The target is an Hpt domain-containing protein from Hirschia, and the sequence used may be just one domain of it.

Target sequence: MAKQKPIEIFTPPNALKAKIGGTMSPLDRSAIAKANAALAELSSEFQKWIEDELQRLDEAYTVYETGDDKIEGIVAIHSVAHDLKGLAKTYEYPLVGRLAASLCRMTNDDIDRSISPPVLIKAHIDAVRAAIKSKIKTEDHPIGGALLSELEQRVREFEEKHGFNQD

Starting binder: SREAVREMERELERIARSYRDDDEELESALEKLADRAEKEGERAADDDDDDDDDDDAIADKFFTIAMMALLLLLRVERRRERRRERRRR

Structure prediction before any mutation:
């Protein structure tokens, strides 16, 4: 409605101005409004899918946190992180994509999953949730970007400490 | 809901001022704050059908608090790990 702000719908003045030659008529504004409404509809479908993935991630974390077999939980987390990475790339959410990729590295079967630090796994999941719910798309966000950089650095340090590194 | 944001902002500041104290206590407090902030942010975002934009702004503030708490958490945890490594020498 009028107060609801659609996800990822921008009025992108430079791209549309370049298409139209830098001046917008009333008819051009109507066409832009219709294009923005279509993009809002796509964003709503994306939000449904990504919120389903968040629920899968929360369920996988519950298995990890409470299950007798920590490996089962980590395998489930890795599966959701892999799907989130692909979904985020498709829908231009590079912040979530890089967070999910970092979580994939923490839960990869190339390492001894039993030593993956629980605090880093939880922090990645919480960061993914916050980025999605805040609709923060890119690494340019001052706090989201700083959090991403910190998490990626901690994963690199973990990989180096335990002898795994795929530079 | 604005009152809850203010409360959590004050708690985050309190934790940040005590950053040099007990790492285990700080870690626990930051984990709980991040979880609470995310839960409250989701609640505020789900109530966005009212007659103003304050709910979206409030949700964004909660998720910002959550991310800042996570950032501090990671730094406290890293310091704790470094302390363990020094003790092994």
């Amino acid at each position: 409605m009028a107060k609801q702000k659609p996800i990822e719908i921008f009025t992108p003045p430079n791209a549309l101005k370049a298409k139209i030659g830098g001046t917008m008529s009333p008819l051009d504004r109507s066409a832009i409004a219709k294009a923005n409404a279509a993009l809002a509809e796509l964003s709503s479908e994306f939000q449904k899918w990504i919120e389903d993935e968040l629920q899968r991630l929360d369920e996988a974390y519950t298995v990890y946190e409470t299950g007798d077999d920590k490996i089962e939980g980590i395998v489930a987390i890795h599966s959701v992180a892999h799907d989130l990475k692909g979904l985020a790339k498709t829908y231009e959410y590079p912040l979530v994509g890089r967070l999910a990729a970092s979580l994939c590295r923490m839960t990869n079967d190339d390492i001894d999953r039993s030593i993956s630090p629980p605090v880093l796994i939880k922090a990645h999941i919480d960061a993914v949730r916050a980025a999605i719910k805040s609709k923060i798309k890119t690494e340019d966000h001052p706090i989201g970007g700083a959090l991403l950089s910190e998490l990626e650095q901690r994963v690199r340090e973990f990989e180096e400490k335990h002898g795994f590194n795929q530079d | 809901s604005r009152e809850a944001v203010r409360e959590m902002e004050r708690e985050l500041e309190r934790i940040a001022r005590s950053y040099r104290d007990d790492d285990e206590e700080l870690e626990s407090a930051l984990e709980k704050l991040a979880d609470r902030a995310e839960k409250e942010g989701e609640r505020a975002a789900d109530d966005d059908d009212d007659d103003d934009d304050d709910d979206d702004a409030i949700a964004d503030k909660f998720f910002t608090i959550a991310m800042m708490a996570l950032l501090l958490l990671l730094r406290v945890e890293r310091r704790r790990e470094r302390r363990r490594e020094r003790r092994r020498r």

The site is a largely helical surface where small and hydrophobic side chains lie among charged ones, and the binder meets it with its second and third helices. Residues numbered above 100 belong to the target, and all others named here to the binder. All structures and outcomes come from computer predictions, not measurements. Each mutant is built on the running best and compared with it.

## Mutant 1: G41L

Gly41, in the binder's second helix, has no steady contact with the target. Swapping it for leucine is predicted to improve binding, and the mutant becomes the running best.

Leu41 rests against Ala130 and Ser134, probably covering surface that glycine leaves bare, and leucine also suits a helix better. The pose shifts: Asp60 gains a hydrogen bond to His141, Phe63 trades Lys133 for Ala131 and Ile136, and Met67 leaves Ala130 and Ile136.

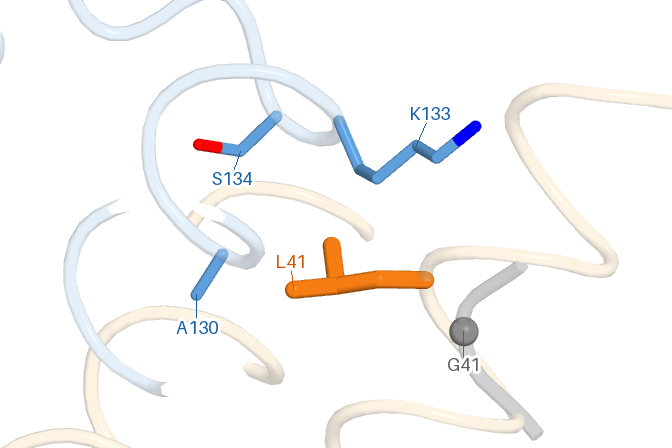
G41L beside Ala130, Lys133 and Ser134, with the old residue in gray, the new one in orange and the target's residues in blue. These views use one predicted model apiece and draw its polar contacts as dashes; only those that persist from model to model count as bonds in the text.

## Mutant 2: T64V/L71I

In the third helix, Thr64 hydrogen-bonds to His141 and touches Ile143, while Leu71 lies against Leu147 and Glu150. The double mutant ranks lower and is dropped.

Val64 keeps Ile143 but has no hydroxyl for His141, and Asp60 loses its bond to that histidine too. Ile71 contacts Ala146 and Leu147. Either the lost hydrogen bonds or isoleucine's different branching could be responsible.

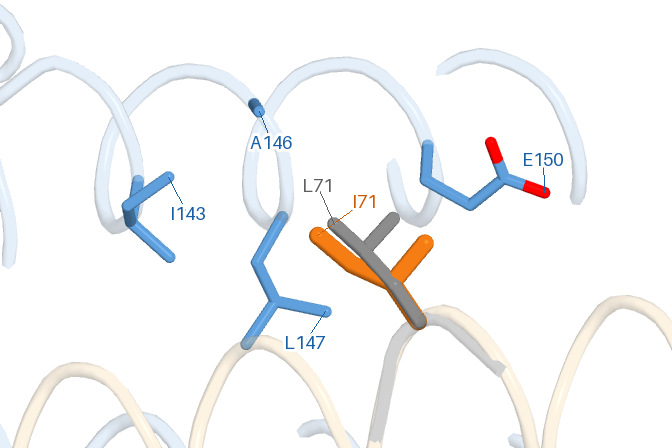
L71I with the target's Ile143, Ala146, Leu147 and Glu150.

## Mutant 3: E38L/T64V

Glu38, in the second helix, forms a salt bridge with Arg129 but presses against the like-charged Asp126. Its swap is paired with the same removal of Thr64's hydroxyl. Predicted binding is about unchanged, so neither is kept.

Leu38 lies on Asp126 and Ala130, Val64 only grazes the target, and Asp60 again loses His141. Salt bridges appear from Glu42 to Arg129 and from Asp46 to Lys133, perhaps compensating. That T64V is tolerated here casts suspicion on L71I, without proving the case.

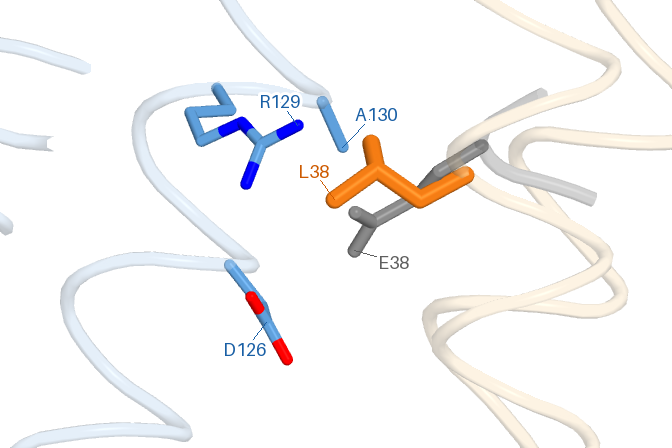
E38L near the target's Asp126, Arg129 and Ala130.

## Mutant 4: R78E

Arg78, late in the third helix, pairs with Glu157 and leans on Arg154 despite their shared charge. Reversing its charge is predicted to impair binding severely, and the swap is discarded.

The model finds no reliable pose. Glutamate might seem a good partner for Arg154, but it would also face Glu157, likely turning an attraction into a repulsion.

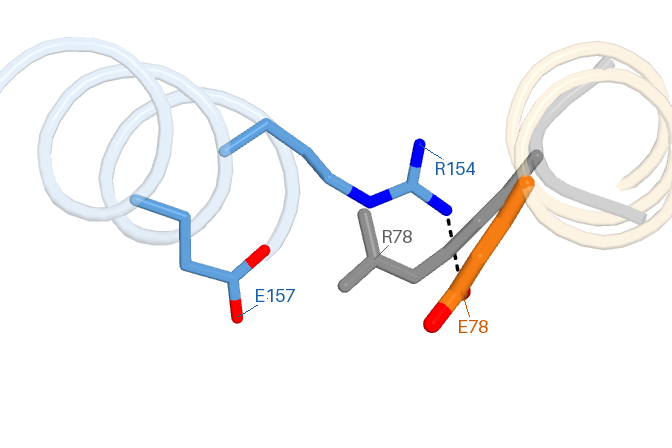
R78E with the target's Arg154 and Glu157.

## Mutant 5: F63W/M68V

Phe63 nestles among Ala130, Ala131, Ser134, Ile136, His141 and Gly144, while Met68, also in the third helix, touches Ile143. This mutant ranks far lower and is set aside.

Its placement on the target is too uncertain to read contacts from. Tryptophan may be too bulky, or valine too short and ill-suited to a helix; the pair cannot separate these explanations.

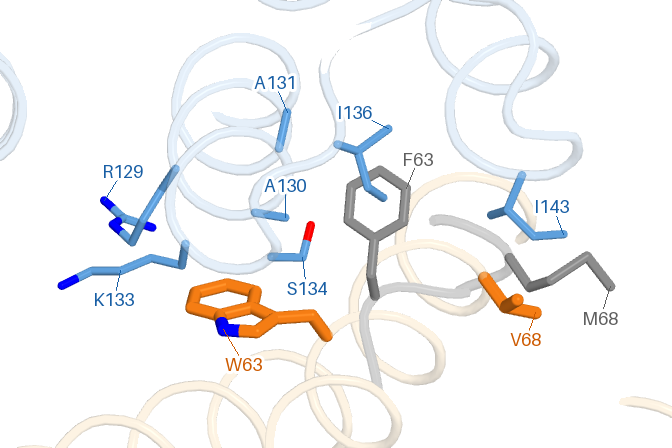
F63W/M68V with the target's Ala130, Ala131, Ser134, Ile136 and Ile143 among the residues drawn.

## Mutant 6: F63W

Here only Phe63 changes, in its niche between Ala130 and Gly144. Predicted binding is again much weaker, and phenylalanine stays.

No dependable pose emerges, so this swap is enough for a large loss without M68V. The small target residues seem to leave room for a phenyl ring but not for the larger indole.

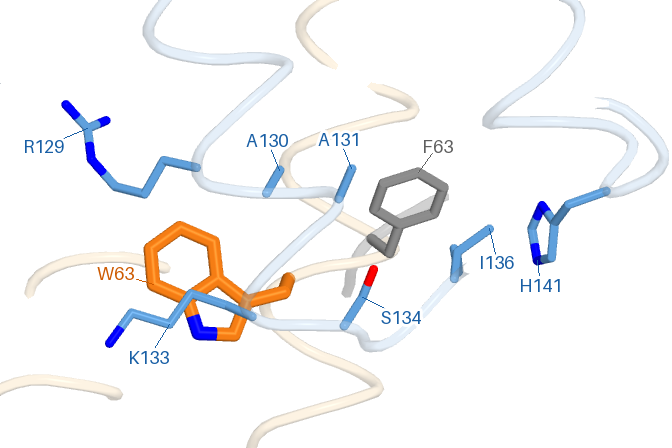
F63W among target residues including Ala130, Ala131, Ser134, Ile136 and His141.

## Mutant 7: A34E/E42I

Both positions are in the second helix. Ala34 makes no lasting contact, and Glu42 lies along Lys133 and forms a salt bridge with it. The pair is predicted to boost binding and joins G41L in the running best.

Glu34 forms a salt bridge with Lys122, although it also sits against the acidic Asp126. Ile42 gives up the charge pairing but stays on Lys133, presumably against the lysine's hydrocarbon stem. Leu70 moves from Asp126 to Ala123. The gain cannot be assigned to either swap alone.

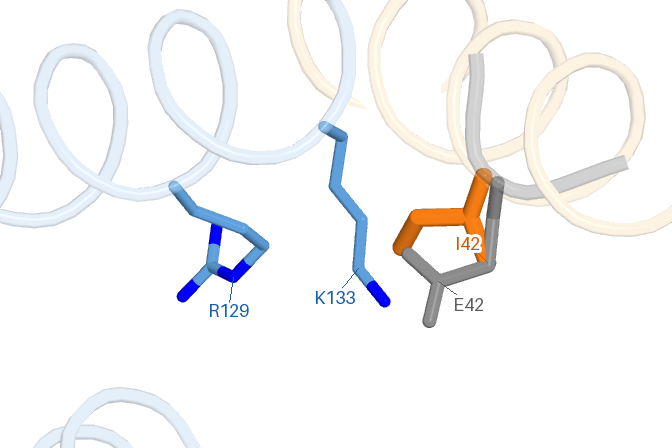
E42I with the target's Arg129 and Lys133.

## Mutant 8: L74Q

Leu74, in the third helix, contacts Leu151, and its backbone accepts a hydrogen bond from Arg154. With glutamine there, the modelled interaction gets far weaker, and the swap is rejected.

The binder can no longer be placed with confidence. Glutamine could make the same backbone bond, so the likelier problem is a polar amide against the hydrophobic Leu151.

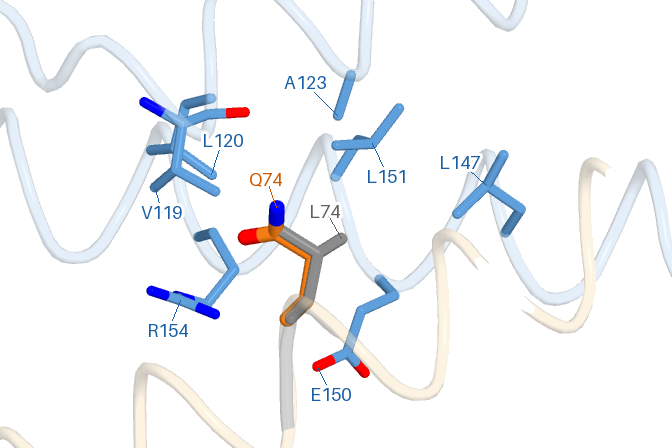
L74Q laid onto the earlier design's pose, with target residues including Val119, Leu120, Ala123, Leu151 and Arg154.

## Mutant 9: E38L

Glu38, still bridging to Arg129 and crowding Asp126, is now swapped alone. The mutant ranks about level with the running best, which stands.

Leu38 again covers Asp126 and Ala130, and Asp46 picks up Lys133. Extra packing and relief from repulsion may roughly repay the lost salt bridge.

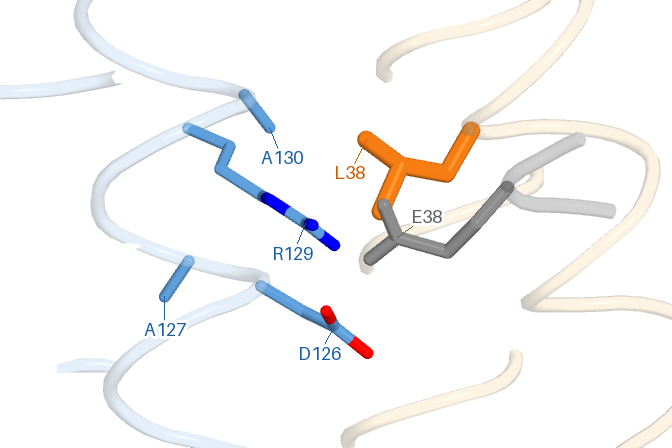
E38L facing the target's Asp126, Ala127, Arg129 and Ala130.

## Mutant 10: D50E/M68T

Asp50, in the second helix, has no regular target partner, and Met68 rests on Ile143. Predicted binding hardly moves, and both swaps are left behind.

Glu50 only brushes Lys135, as Thr68 does Ile143, suggesting that both positions are peripheral. Small changes elsewhere may cancel: Thr64 loses His141 and Met67 loses Ile143, while Ile42 reaches Arg129, Asp46 reaches Lys133 and Leu74 reaches Ala123.

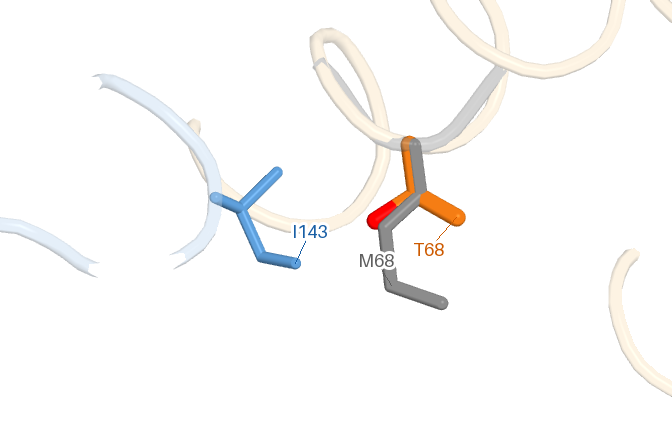
M68T next to the target's Ile143.

## Mutant 11: E38A/L41E

These swaps remove Glu38's side-chain charge beside Asp126 and Arg129 and replace Leu41, which now covers Ala130, Lys133 and Ser134. Together they are predicted to diminish binding sharply and are not kept.

Ala38 loses steady contact, Glu41 offers only a hydrogen bond to Ser134, and Ile42 comes off Lys133. A charge in place of leucine's packing is the likelier cause, since position 38 can do without its charge, but alanine there is not tested alone.

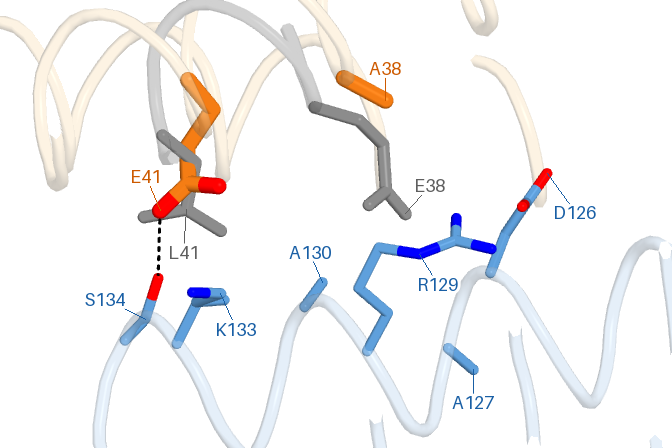
E38A/L41E with target residues including Asp126, Arg129, Ala130, Lys133 and Ser134.

## Mutant 12: F63Y

This swap adds a hydroxyl to the Phe63 ring, which is enclosed by Ala131, Ile136, Gly144 and their neighbors. The mutant ranks far lower and goes no further.

As with tryptophan, no trustworthy pose results. Both replacements are larger and carry a polar group, which suggests a tight niche that tolerates little added bulk or polarity.

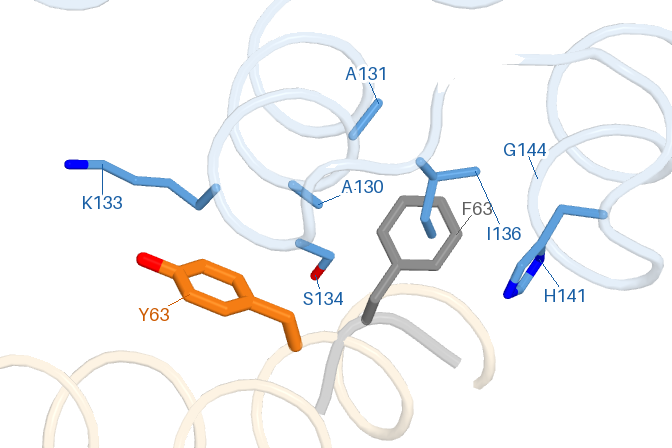
F63Y amid target residues including Ala130, Ala131, Ile136, His141 and Gly144.

## Mutant 13: E38L/M68T

This pair replaces Glu38, by Asp126 and Arg129, and Met68, on Ile143. The modelled interaction is about as strong as before, and the running best is retained.

Leu38 takes up its position on Asp126 and Ala130, and Thr68 skims Ile143. Leu41 loses Lys133 and Ser134, and Asp60 loses His141, but new contacts from Asp46, Met67 and Leu74 may make up for that.

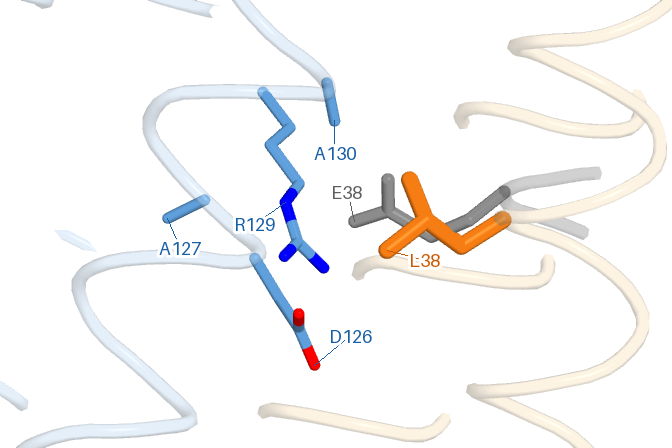
E38L shown with the target's Asp126, Ala127, Arg129 and Ala130.

## Mutant 14: I42K

Ile42 lies against Lys133, with Arg129 nearby. A lysine in its place makes predicted binding much weaker, so isoleucine remains.

Lys42 holds no steady contact. Both glutamate and isoleucine can sit against Lys133, whereas a positive side chain is probably repelled by this basic patch.

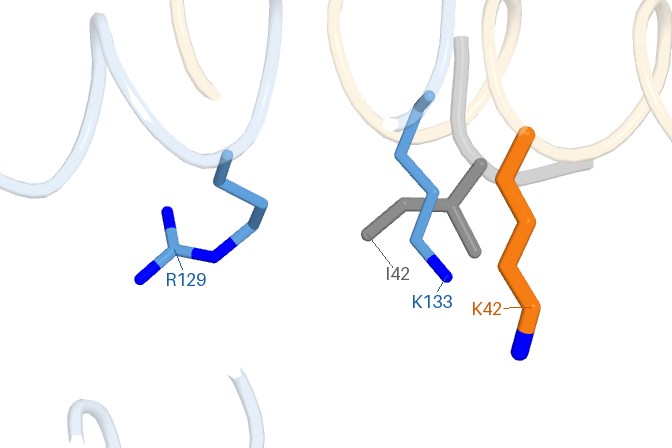
I42K opposite the target's Arg129 and Lys133.

## Mutant 15: M68T

Met68, whose partner is Ile143, is swapped by itself. Predicted binding is essentially the same, and methionine is kept.

Thr68 scarcely reaches Ile143, implying that the methionine's contact contributes little.

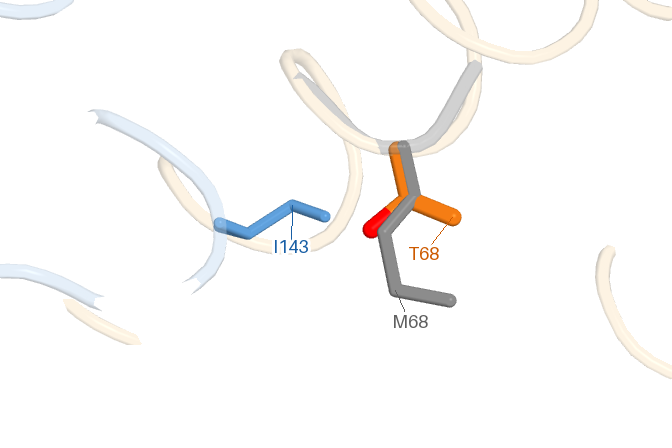
M68T and the target's Ile143.

## The overall best and what the target wants

The overall best is mutant 7, A34E/G41L/E42I relative to the start. It ranks far higher than the starting binder, and its interface is predicted with confidence.

Final binder: SREAVREMERELERIARSYRDDDEELESALEKLEDRAEKELIRAADDDDDDDDDDDAIADKFFTIAMMALLLLLRVERRRERRRERRRR

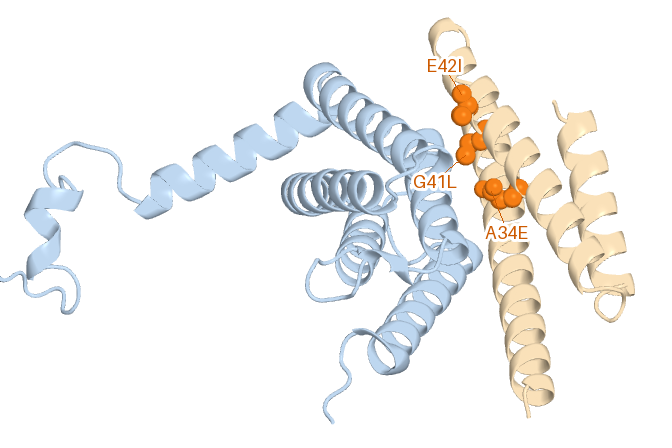
The final complex, with the target in pale blue, the binder in pale orange and side chains that differ from the start as orange spheres.

The predictions favor a close-fitting hydrophobic core: phenylalanine at binder position 63 in the niche around Ala131, Ile136 and Gly144, leucine at 74 against Leu151, and leucine at 41 over Ala130 and Ser134. Met67, Leu70 and Leu71 fill in along Leu147, though none is tested alone.

Around that core, the predictions favor Arg78 opposite Glu157 and, as a pair, Glu34 by Lys122 with Ile42 on Lys133. Position 38 accepts glutamate or leucine and position 68 methionine or threonine, with little predicted difference.

The swaps to avoid, on these predictions, are larger or more polar rings at 63, a polar side chain at 74, positive charge at 42 and negative charge at 78. Glutamate at 41 and isoleucine at 71 are also suspect, although each appears only alongside another swap.